# Designing a nanobody against a Streptomyces arylamine N-acetyltransferase family protein

A tryptophan sits in a loop just beyond the target's first short strand, offering a broad aromatic face to a binder. The target is an arylamine N-acetyltransferase family protein from Streptomyces, and the binder is a nanobody. Every structure and binding effect here, however plausible, is computed rather than measured.

Target sequence: MTGEFVWGGGDLDFDAYLARIGVGGTVRPDLATLRAVHRGHVAAFPFENLEILLGRPVLLDVKALQDKMVAQRRGGYCYEQNLLFAAVLERIGFSFTGIGARIRMGSDKLRPVTHMALKVEADGEQWLCDVGFGGEGLLEPLPFRDGIQAGQGGWTFGIERESQDVRVLRSLHPEGWFDLYAFGPAPTGCCPPSP

Starting nanobody: QVQLVESGGGSVQAGGSLRLSCAASGTISSIDTMGWFRQAPGKEREGVAALLTGGTPKYYADSVKGRFTVSLDNAKNTVYLQMNSLKPEDTALYYCAASIKLLFGVVDEEDYDYWGQGTQVTVSA

Co-folded model of the target and the binder:
Amino acid sequence: MTGEFVWGGGDLDFDAYLARIGVGGTVRPDLATLRAVHRGHVAAFPFENLEILLGRPVLLDVKALQDKMVAQRRGGYCYEQNLLFAAVLERIGFSFTGIGARIRMGSDKLRPVTHMALKVEADGEQWLCDVGFGGEGLLEPLPFRDGIQAGQGGWTFGIERESQDVRVLRSLHPEGWFDLYAFGPAPTGCCPPSP
Amino acid sequence: QVQLVESGGGSVQAGGSLRLSCAASGTISSIDTMGWFRQAPGKEREGVAALLTGGTPKYYADSVKGRFTVSLDNAKNTVYLQMNSLKPEDTALYYCAASIKLLFGVVDEEDYDYWGQGTQVTVSA
């Protein structure tokens, strides 16, 4: 059964967001816009997880995110960042899906899904977008292709397929590839469930 | 432990409306996603709509988009499914479900941890 999320793009003060990230001119659901917004968002909003560390409620509705991040000029943690970004992409008119991700940071232990990213369609291709990874995260969209390698901001990133539907985002360090996070279904016995 | 109790099911003619309710109780502070599934006779159970309890995103199956609306009343810990422009194809047993995970990709029943008993919706031609 197929369906889609509604991300709350209608709740944005869109002009305020664009001003906050320094993006002017015409925006369209194309790759040039996706790159500009991705880079602008990452540059404007630092990673911040103070509410989590203090045990405070983290509000994930779009109005609260915009008040915190755009109006009050604060940062956010992974879900705050990527949910605000998703609402923006919907408002611009992109087609995309959310991806749950399991943190690795060099470990191959199976962990719960505690991170998210987006798979965005632009210019006839699919792109991995993530504006909310603390540390060495993507600055701009990465082609969503197995075996891709691309340089961004002093890092080389890649996507590697590990099994039927499991993929890993990796960064290249002097010692070799370093796994950042995995996305795809968890193992359910010897074979994945059929759709 | 979380308990989910659906209500609001019934019989209605095509074109009519119904509103389903799902009251949640127990250790509900751990619930990040709530949603509705349905199972028509002789068919597999399918996802209908879902929402993040602390966020804005909402999911709708293509077959109900534009006709159904999912919403949450935080004060009552109750999720609603407003069903408008009902069709005979909407006839099913409707289940409320809850997950301890933020779900924003494909909606599968195996991602949901807690389930209600279901409430019947019957739409006659």
């Amino acid at each position: 059964m197929t369906g889609e999320f509604v991300w709350g793009g209608g709740d944005l003060d869109f002009d305020a967001y664009l001003a906050r990230i320094g993006v002017g001119g015409t925006v369209r659901p194309d790759l040039a816009t996706l790159r500009a917004v991705h880079r602008g968002h990452v540059a404007a909003f630092p990673f911040e997880n103070l509410e989590i560390l203090l045990g405070r409620p983290v509000l994930l509705d779009v109005k609260a995110l915009q008040d915190k991040m755009v109006a009050q000029r604060r940062g956010g943690y992974c879900y705050e960042q990527n949910l605000l970004f998703a609402a923006v992409l919907e408002r611009i008119g992109f087609s995309f899906t959310g991806i749950g991700a399991r943190i690795r940071m060099g470990s191959d232990k199976l962990r719960p899904v505690t991170h998210m990213a987006l798979k965005v369609e632009a210019d006839g291709e699919q792109w991995l977008c993530d504006v909310g990874f603390g540390g060495e995260g993507l600055l701009e969209p990465l082609p969503f292709r197995d075996g891709i390698q691309a340089g961004q901001g002093g890092w080389t990133f890649g996507i590697e397929r590990e099994s039927q539907d499991v993929r890993v985002l990796r960064s290249l360090h002097p010692e070799g590839w370093f796994d950042l996070y995995a996305f795809g279904p968890a193992p359910t016995g010897c074979c994945p469930p059929s759709p | 432990q979380v308990q989910l109790v659906e209500s609001g099911g019934g019989s209605v003619q095509a074109g009519g409306s119904l509103r389903l309710s799902c009251a949640a109780s127990g250790t509900i502070s751990s619930i990040d996603t709530m949603g509705w599934f349905r199972q028509a006779p002789g068919k597999e159970r399918e996802g209908v709509a879902a929402l993040l309890t602390g966020g804005t995103p909402k999911y709708y199956a293509d077959s109900v988009k534009g006709r159904f609306t999912v919403s949450l009343d935080n004060a009552k810990n109750t999720v609603y499914l407003q069903m408008n422009s009902l069709k005979p194809e909407d006839t099913a047993l409707y289940y409320c479900a809850a997950s301890i995970k933020l779900l924003f990709g494909v909606v599968d029943e195996e991602d949901y941890d807690y389930w209600g008993q279901g409430t019947q919706v019957t739409v006659s031609a």

Numbering runs sequentially along each chain, without an antibody scheme. Initially, the nanobody's CDR2 loop and adjoining framework run alongside the target's N-terminus, with backbone hydrogen bonds from Lys58, Tyr60 and Asp62 to target Val6, Glu4 and Thr2. In CDR3, Phe104 rests against target Phe5, Trp7, Tyr79 and Met116.

Each round mutates the nanobody and compares the result with the baseline, the best design so far.

## Round 1: Leu52→Ile/Gly54→Asp/Pro57→Ile/Tyr59→His

Q: Is this CDR2 variant predicted to bind more strongly?

A: No, it appears to bind far more weakly, and the baseline stays. In the starting design, Leu52 grazes target Leu83, Gly54 hydrogen-bonds to the backbone of target Leu60 and Asp61, and Pro57 and Tyr59 both lean on target Phe5. The variant has no reliable pose. An aspartate at 54 might repel target Asp61, though no mutation is tested alone.

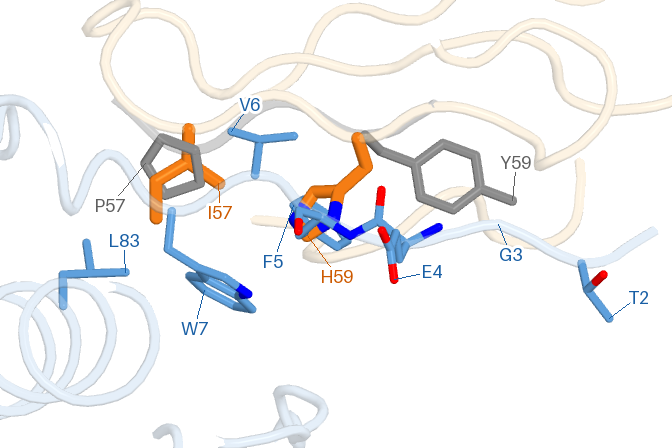
Pro57→Ile and Tyr59→His overlaid on the baseline pose near target Glu4, Phe5 and Trp7, with old side chains gray, new ones orange and target residues blue. Throughout, dashed lines are the polar contacts of just the one model drawn; the text follows the consensus of the predictions, so the two can differ.

## Round 2: Gly54→Asp/Gly55→Arg/Leu102→Phe

Q: Would these mutations leave predicted binding unaffected?

A: No, it would drop sharply, so they are discarded. Both CDR2 glycines lie against target Leu60 and Asp61, while CDR3's Leu102 touches target Leu60 and Tyr79. The variant cannot be placed confidently. Glycine permits tight turns and close backbone approaches, which added side chains may obstruct.

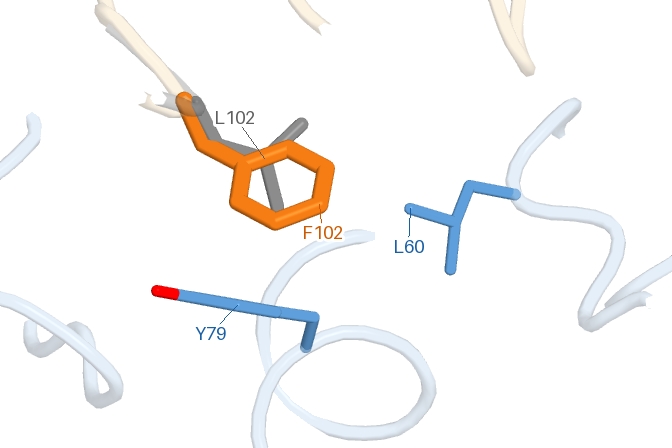
Leu102→Phe overlaid on the baseline pose, with target Leu60 and Tyr79.

## Round 3: Gly54→Lys/Gly55→Phe/Phe104→Gly

Q: Does this set make the modelled association less stable?

A: Yes, much less stable, and the baseline stands. The glycine pair again gains bulk, while position 104 loses the ring that meets the target's aromatic residues. No convincing pose emerges. A positive charge at 54 does not rescue this combination, but losing the ring could be damaging by itself.

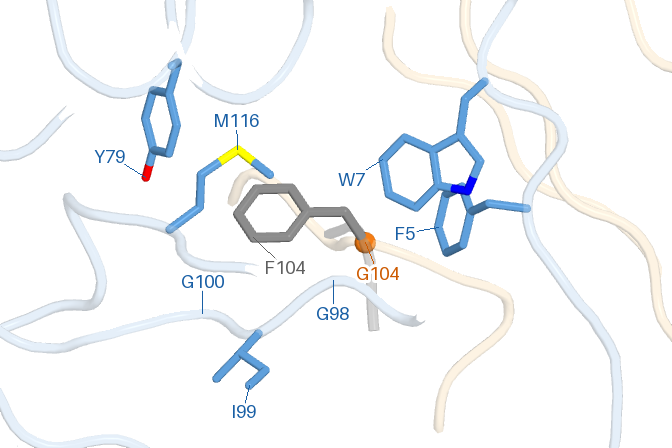
Phe104→Gly overlaid on the baseline pose, among target Phe5, Trp7, Tyr79 and Met116.

## Round 4: Tyr59→Gly/Leu102→Ile/Leu103→Met/Phe104→Met

Q: What's the computed verdict on these mutations?

A: Unfavourable, with far weaker predicted binding, so none is kept. Tyr59 normally covers target Gly3, Glu4 and Phe5 and hydrogen-bonds to the Gly3 backbone, all beyond a glycine's reach. The CDR3 mutations stay hydrophobic but change shape, including at Leu103, which only brushes target Phe5. Without a dependable pose, the blame cannot be divided.

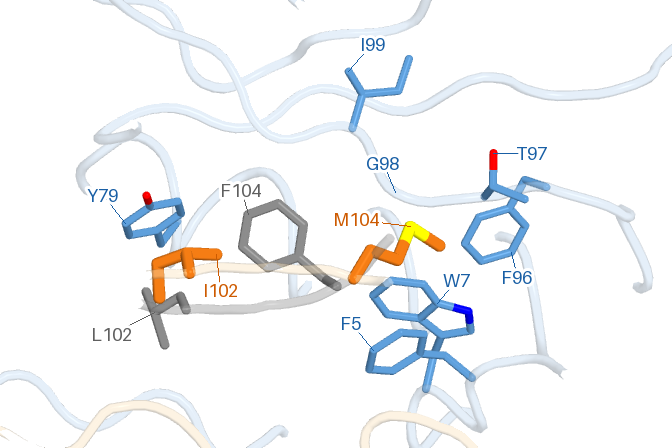
Phe104→Met and Leu102→Ile overlaid on the baseline pose, near target Phe5, Trp7 and Tyr79.

## Round 5: Pro57→Val/Tyr59→Leu/Leu102→Gln/Phe104→Leu

Q: Would this combination be worth keeping for predicted binding?

A: No, binding is expected to decline steeply. Pro57, Tyr59 and Phe104 all press on target Phe5 in the baseline, and all lose their rings together. Glutamine also brings a polar group to a hydrophobic contact with target Leu60 and Tyr79. The pose is too uncertain to reveal new contacts.

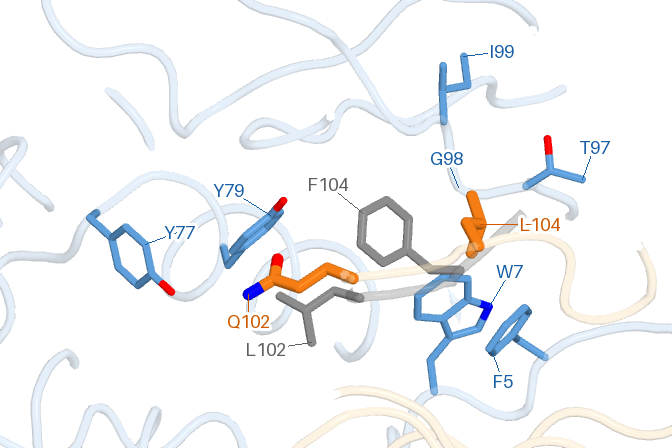
Phe104→Leu and Leu102→Gln overlaid on the baseline pose, beside target Phe5, Trp7 and Tyr79.

## Round 6: Thr56→Gln/Tyr59→Trp/Phe104→Leu

Q: Is this variant predicted to bind more strongly?

A: No, it appears comparable, and the baseline is retained. Gln56 touches target Asp61 but gives up threonine's hydrogen bond to the target Val62 backbone. Trp59 loses tyrosine's hydrogen bond, yet covers the same stretch and reaches target Met1. Leu104 keeps target Trp7 and Met116 and adds Gly98, but lets go of Phe5 and Tyr79. Nanobody Leu102 also leaves target Leu60.

Leucine at 104 is therefore tolerable in this company, perhaps because a large aromatic at 59 still covers the target's N-terminus.

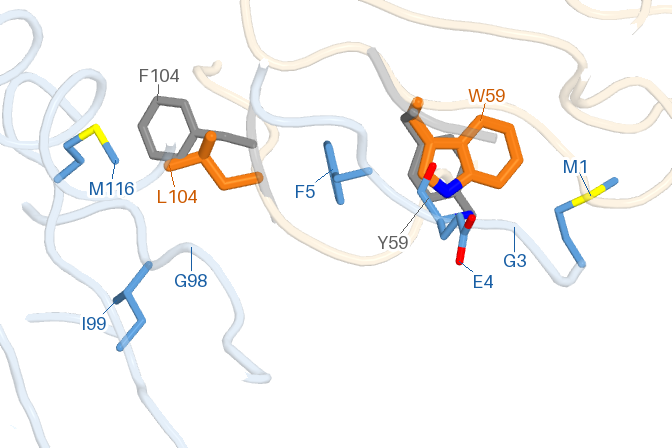
Phe104→Leu and Tyr59→Trp, with target Met1, Glu4, Phe5 and Met116.

## Round 7: Thr56→Ser/Leu102→Pro/Gly105→Thr

Q: Would these mutations leave predicted binding unaffected?

A: No, it would rise, and this becomes the baseline. Ser56 keeps the hydroxyl and its hydrogen bond to target Val62. Pro102 holds target Tyr79 but releases Leu60, and Thr105 brushes target Gly100 where glycine grazed Phe5 and Gly98. Nanobody Leu103 takes over from Phe104 against target Phe5. CDR3 may be better seated, although the contacts do not clearly explain the gain.

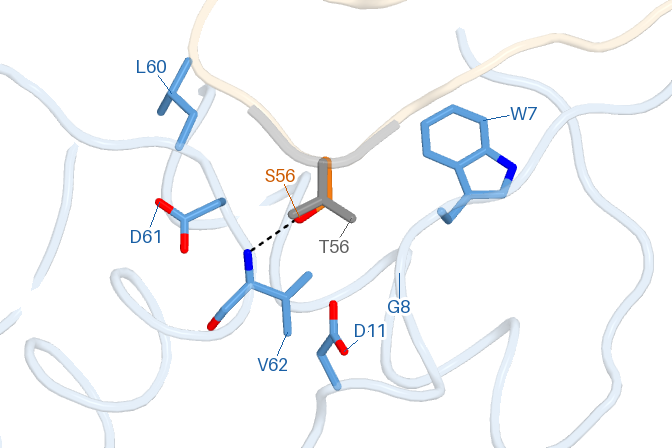
Thr56→Ser, with target Trp7, Leu60, Asp61 and Val62.

## Round 8: Ser56→Phe/Tyr59→Met/Phe104→Met/Thr105→Gln

Q: Does this set make the modelled association less stable?

A: Yes, markedly so, and the round 7 baseline remains. Phenylalanine cannot supply Ser56's hydrogen bond, and glutamine lengthens a side chain that only skims the target. Flexible methionines replace both Tyr59 and Phe104, the latter now resting on target Tyr79, Ile99 and Met116. No trustworthy pose results, possibly because those flat packing surfaces are gone.

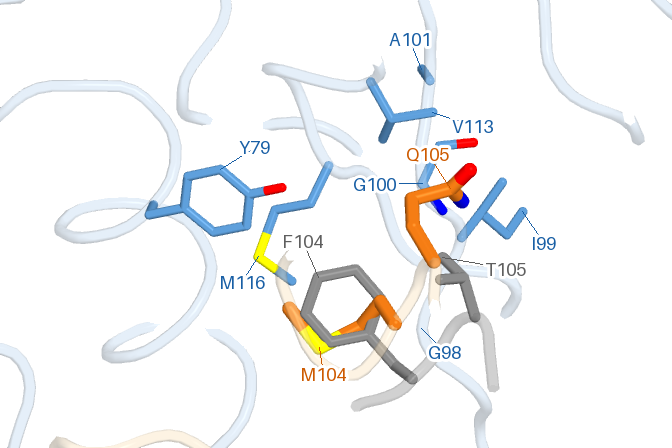
Phe104→Met and Thr105→Gln, near target Tyr79, Ile99, Gly100 and Met116.

## Round 9: Ser56→Glu/Lys58→Leu/Tyr59→Asn/Phe104→Leu

Q: What's the computed verdict on this combination?

A: Strongly unfavourable for predicted binding, so it is dropped, and its pose is unresolved. Lys58 bonds to target Val6 through its backbone, which leucine could also do, and Leu104 is tolerated in round 6. The likelier suspects are Glu56, an acid near target Asp61, and Asn59, a small polar replacement for the ring on target Phe5.

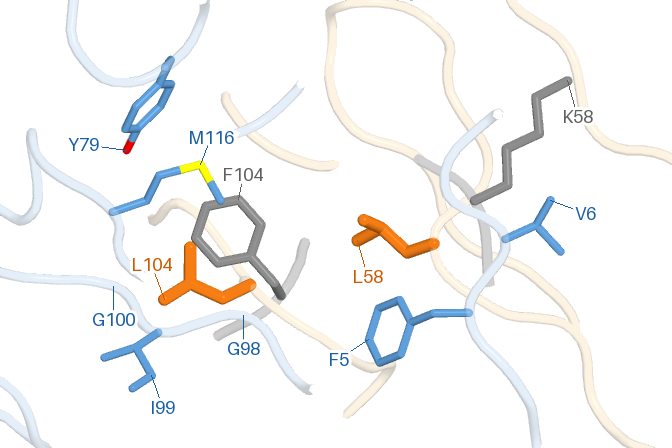
Phe104→Leu and Lys58→Leu overlaid on the baseline pose, with target Phe5, Val6, Tyr79 and Met116.

## Round 10: Gly54→Asp/Ser56→Thr/Leu103→Phe/Phe104→Leu

Q: Would these mutations be worth keeping for predicted binding?

A: No, binding is expected to fall a long way, and no clear pose is found. Thr56 already bonds to target Val62 in the starting design, making it an unlikely cause. Swapping the residues at 103 and 104 may disturb packing on target Phe5 and Met116. Suspicion also returns to Gly54, since every variant replacing it fares badly.

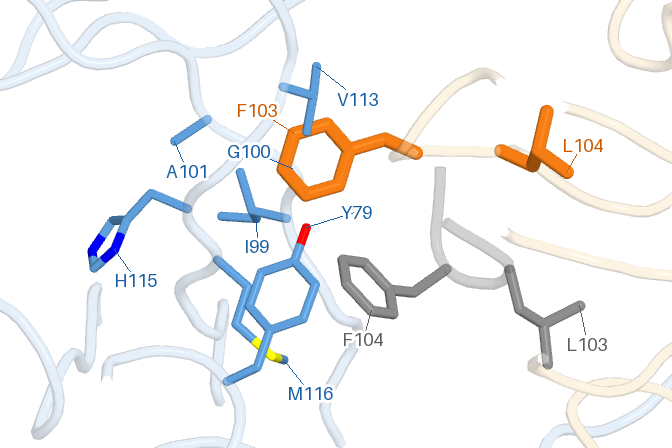
Leu103→Phe and Phe104→Leu overlaid on the baseline pose, near target Tyr79, Ile99 and Met116.

## Round 11: Tyr59→His/Pro102→Ala/Glu110→Ser

Q: Is this variant predicted to bind more strongly?

A: No, it appears far weaker, leaving the baseline in place. His59 keeps none of tyrosine's steady contacts, Ala102 loses target Tyr79, and framework Asp62 detaches from target Thr2. Position 110, in CDR3, has no lasting contact either way. Histidine is aromatic but smaller and more polar, so a ring alone may not suffice at 59.

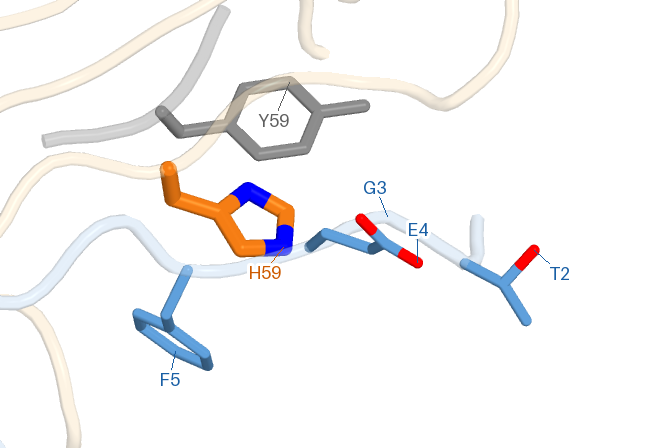
Tyr59→His, beside target Thr2, Gly3, Glu4 and Phe5.

## Round 12: Leu52→Ala/Gly55→His/Pro57→Gly

Q: Would these mutations leave predicted binding unaffected?

A: No, it would drop heavily, and they are set aside. His55 gains packing against target Leu60 and Leu83, but neighbouring Gly54 loses its backbone hydrogen bonds. Ala52 no longer reaches target Leu83, and Gly57 trades proline's contact with target Trp7 for a light touch on Val6. The new packing apparently cannot repay these losses.

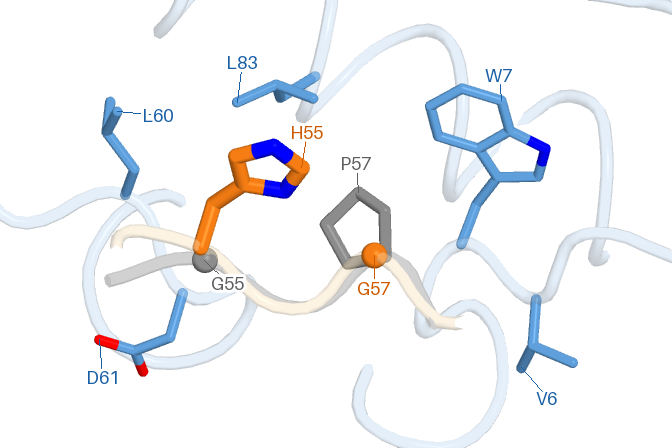
Gly55→His and Pro57→Gly, with target Trp7, Leu60, Asp61 and Leu83.

## Round 13: Gly55→Leu/Leu103→Tyr/Phe104→Trp

Q: Does this set make the modelled association less stable?

A: Yes, far less stable, so the baseline holds. The nanobody adopts a different pose. Leu55 moves from target Leu60 and Asp61 to Tyr79, Tyr103 leaves target Phe5 and merely grazes Pro185, and Trp104 spreads across target Trp7, Gly98 to Gly100 and Met116. Enlarging all these side chains may prevent the original fit.

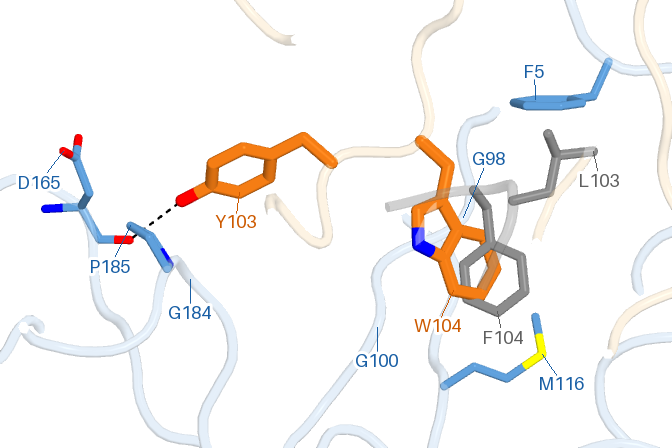
Phe104→Trp and Leu103→Tyr, with target Phe5, Gly98, Met116 and Pro185.

## Round 14: Ile28→Thr/Pro57→Leu/Lys58→Arg/Ile100→Leu

Q: What's the computed verdict on these mutations?

A: Favourable: predicted binding improves, and all are carried forward. The outgoing baseline's Pro57 packs only against target Trp7, whereas Leu57 reaches Phe5 too. Arg58 preserves the backbone bond to target Val6. Positions 28 in CDR1 and 100 in CDR3 make no steady contact before or after. Leucine's longer hydrophobic reach is a plausible, though unisolated, explanation.

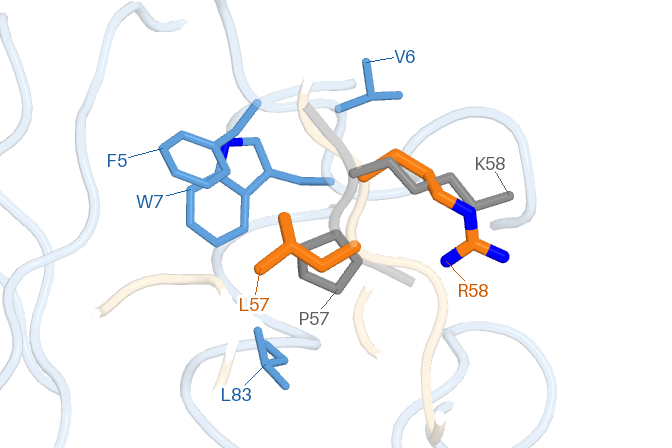
Pro57→Leu and Lys58→Arg, with target Phe5, Val6 and Trp7.

## Round 15: Asp32→Glu/Pro102→Leu/Val106→Ser/Tyr112→Phe

Q: Would this combination be worth keeping for predicted binding?

A: Yes, binding is expected to improve, and it becomes the baseline. The restored Leu102 meets target Tyr79 as proline does, and Ser106 newly brushes target Phe5. Positions 32 in CDR1 and 112 in CDR3 remain without steady contacts. Nearby, Phe104 gains target Gly98, Thr105 gains target Ile99, and Val107 replaces Leu103 against target Phe5. The benefit may come from CDR3 resettling as a whole.

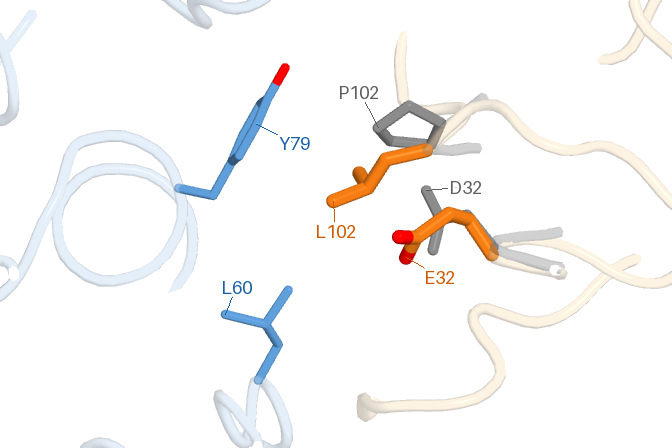
Pro102→Leu and Asp32→Glu, with target Leu60 and Tyr79.

## The resulting design

The round 15 design is the best overall, combining the mutations of rounds 7, 14 and 15, with position 102 back at leucine. It has a confidently modelled interface and is predicted to bind far better than the start.

Final nanobody: QVQLVESGGGSVQAGGSLRLSCAASGTTSSIETMGWFRQAPGKEREGVAALLTGGSLRYYADSVKGRFTVSLDNAKNTVYLQMNSLKPEDTALYYCAASLKLLFTSVDEEDFDYWGQGTQVTVSA

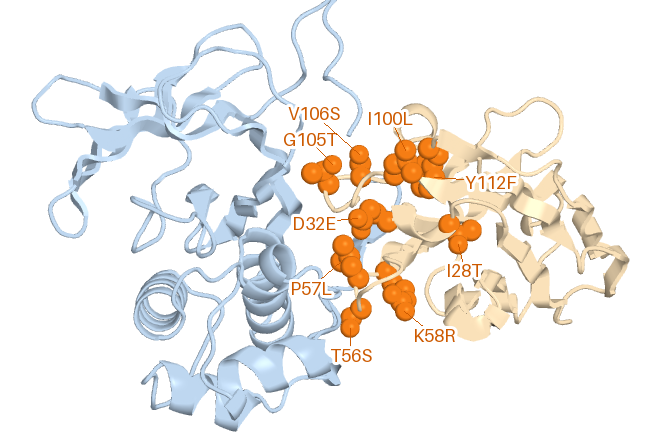
The whole final complex, with the target pale blue, the nanobody pale orange and side chains that differ from the start as orange spheres.

## What this target wants

The predictions favor a binder that pairs its backbone with the target's N-terminus through positions 58, 60 and 62, with Lys65 forming a salt bridge to target Glu4. They favor a large aromatic at 59, leucine at 57 against target Phe5 and Trp7, and a small hydroxyl side chain at 56 for the target Val62 backbone. Glycines at 54 and 55 appear to suit the close approach to target Leu60.

In CDR3, the favored residues are leucine or proline at 102 against target Tyr79, and phenylalanine at 104 among target Trp7, Tyr79, Gly98 to Gly100 and Met116. Thr105 and Val107 extend that packing.

Because mutations always come in groups, the warnings are inferences. The predictions argue against adding side chains at 54 or 55, shrinking Tyr59, stripping 57 or 104 down to glycine, and enlarging several interface residues at once.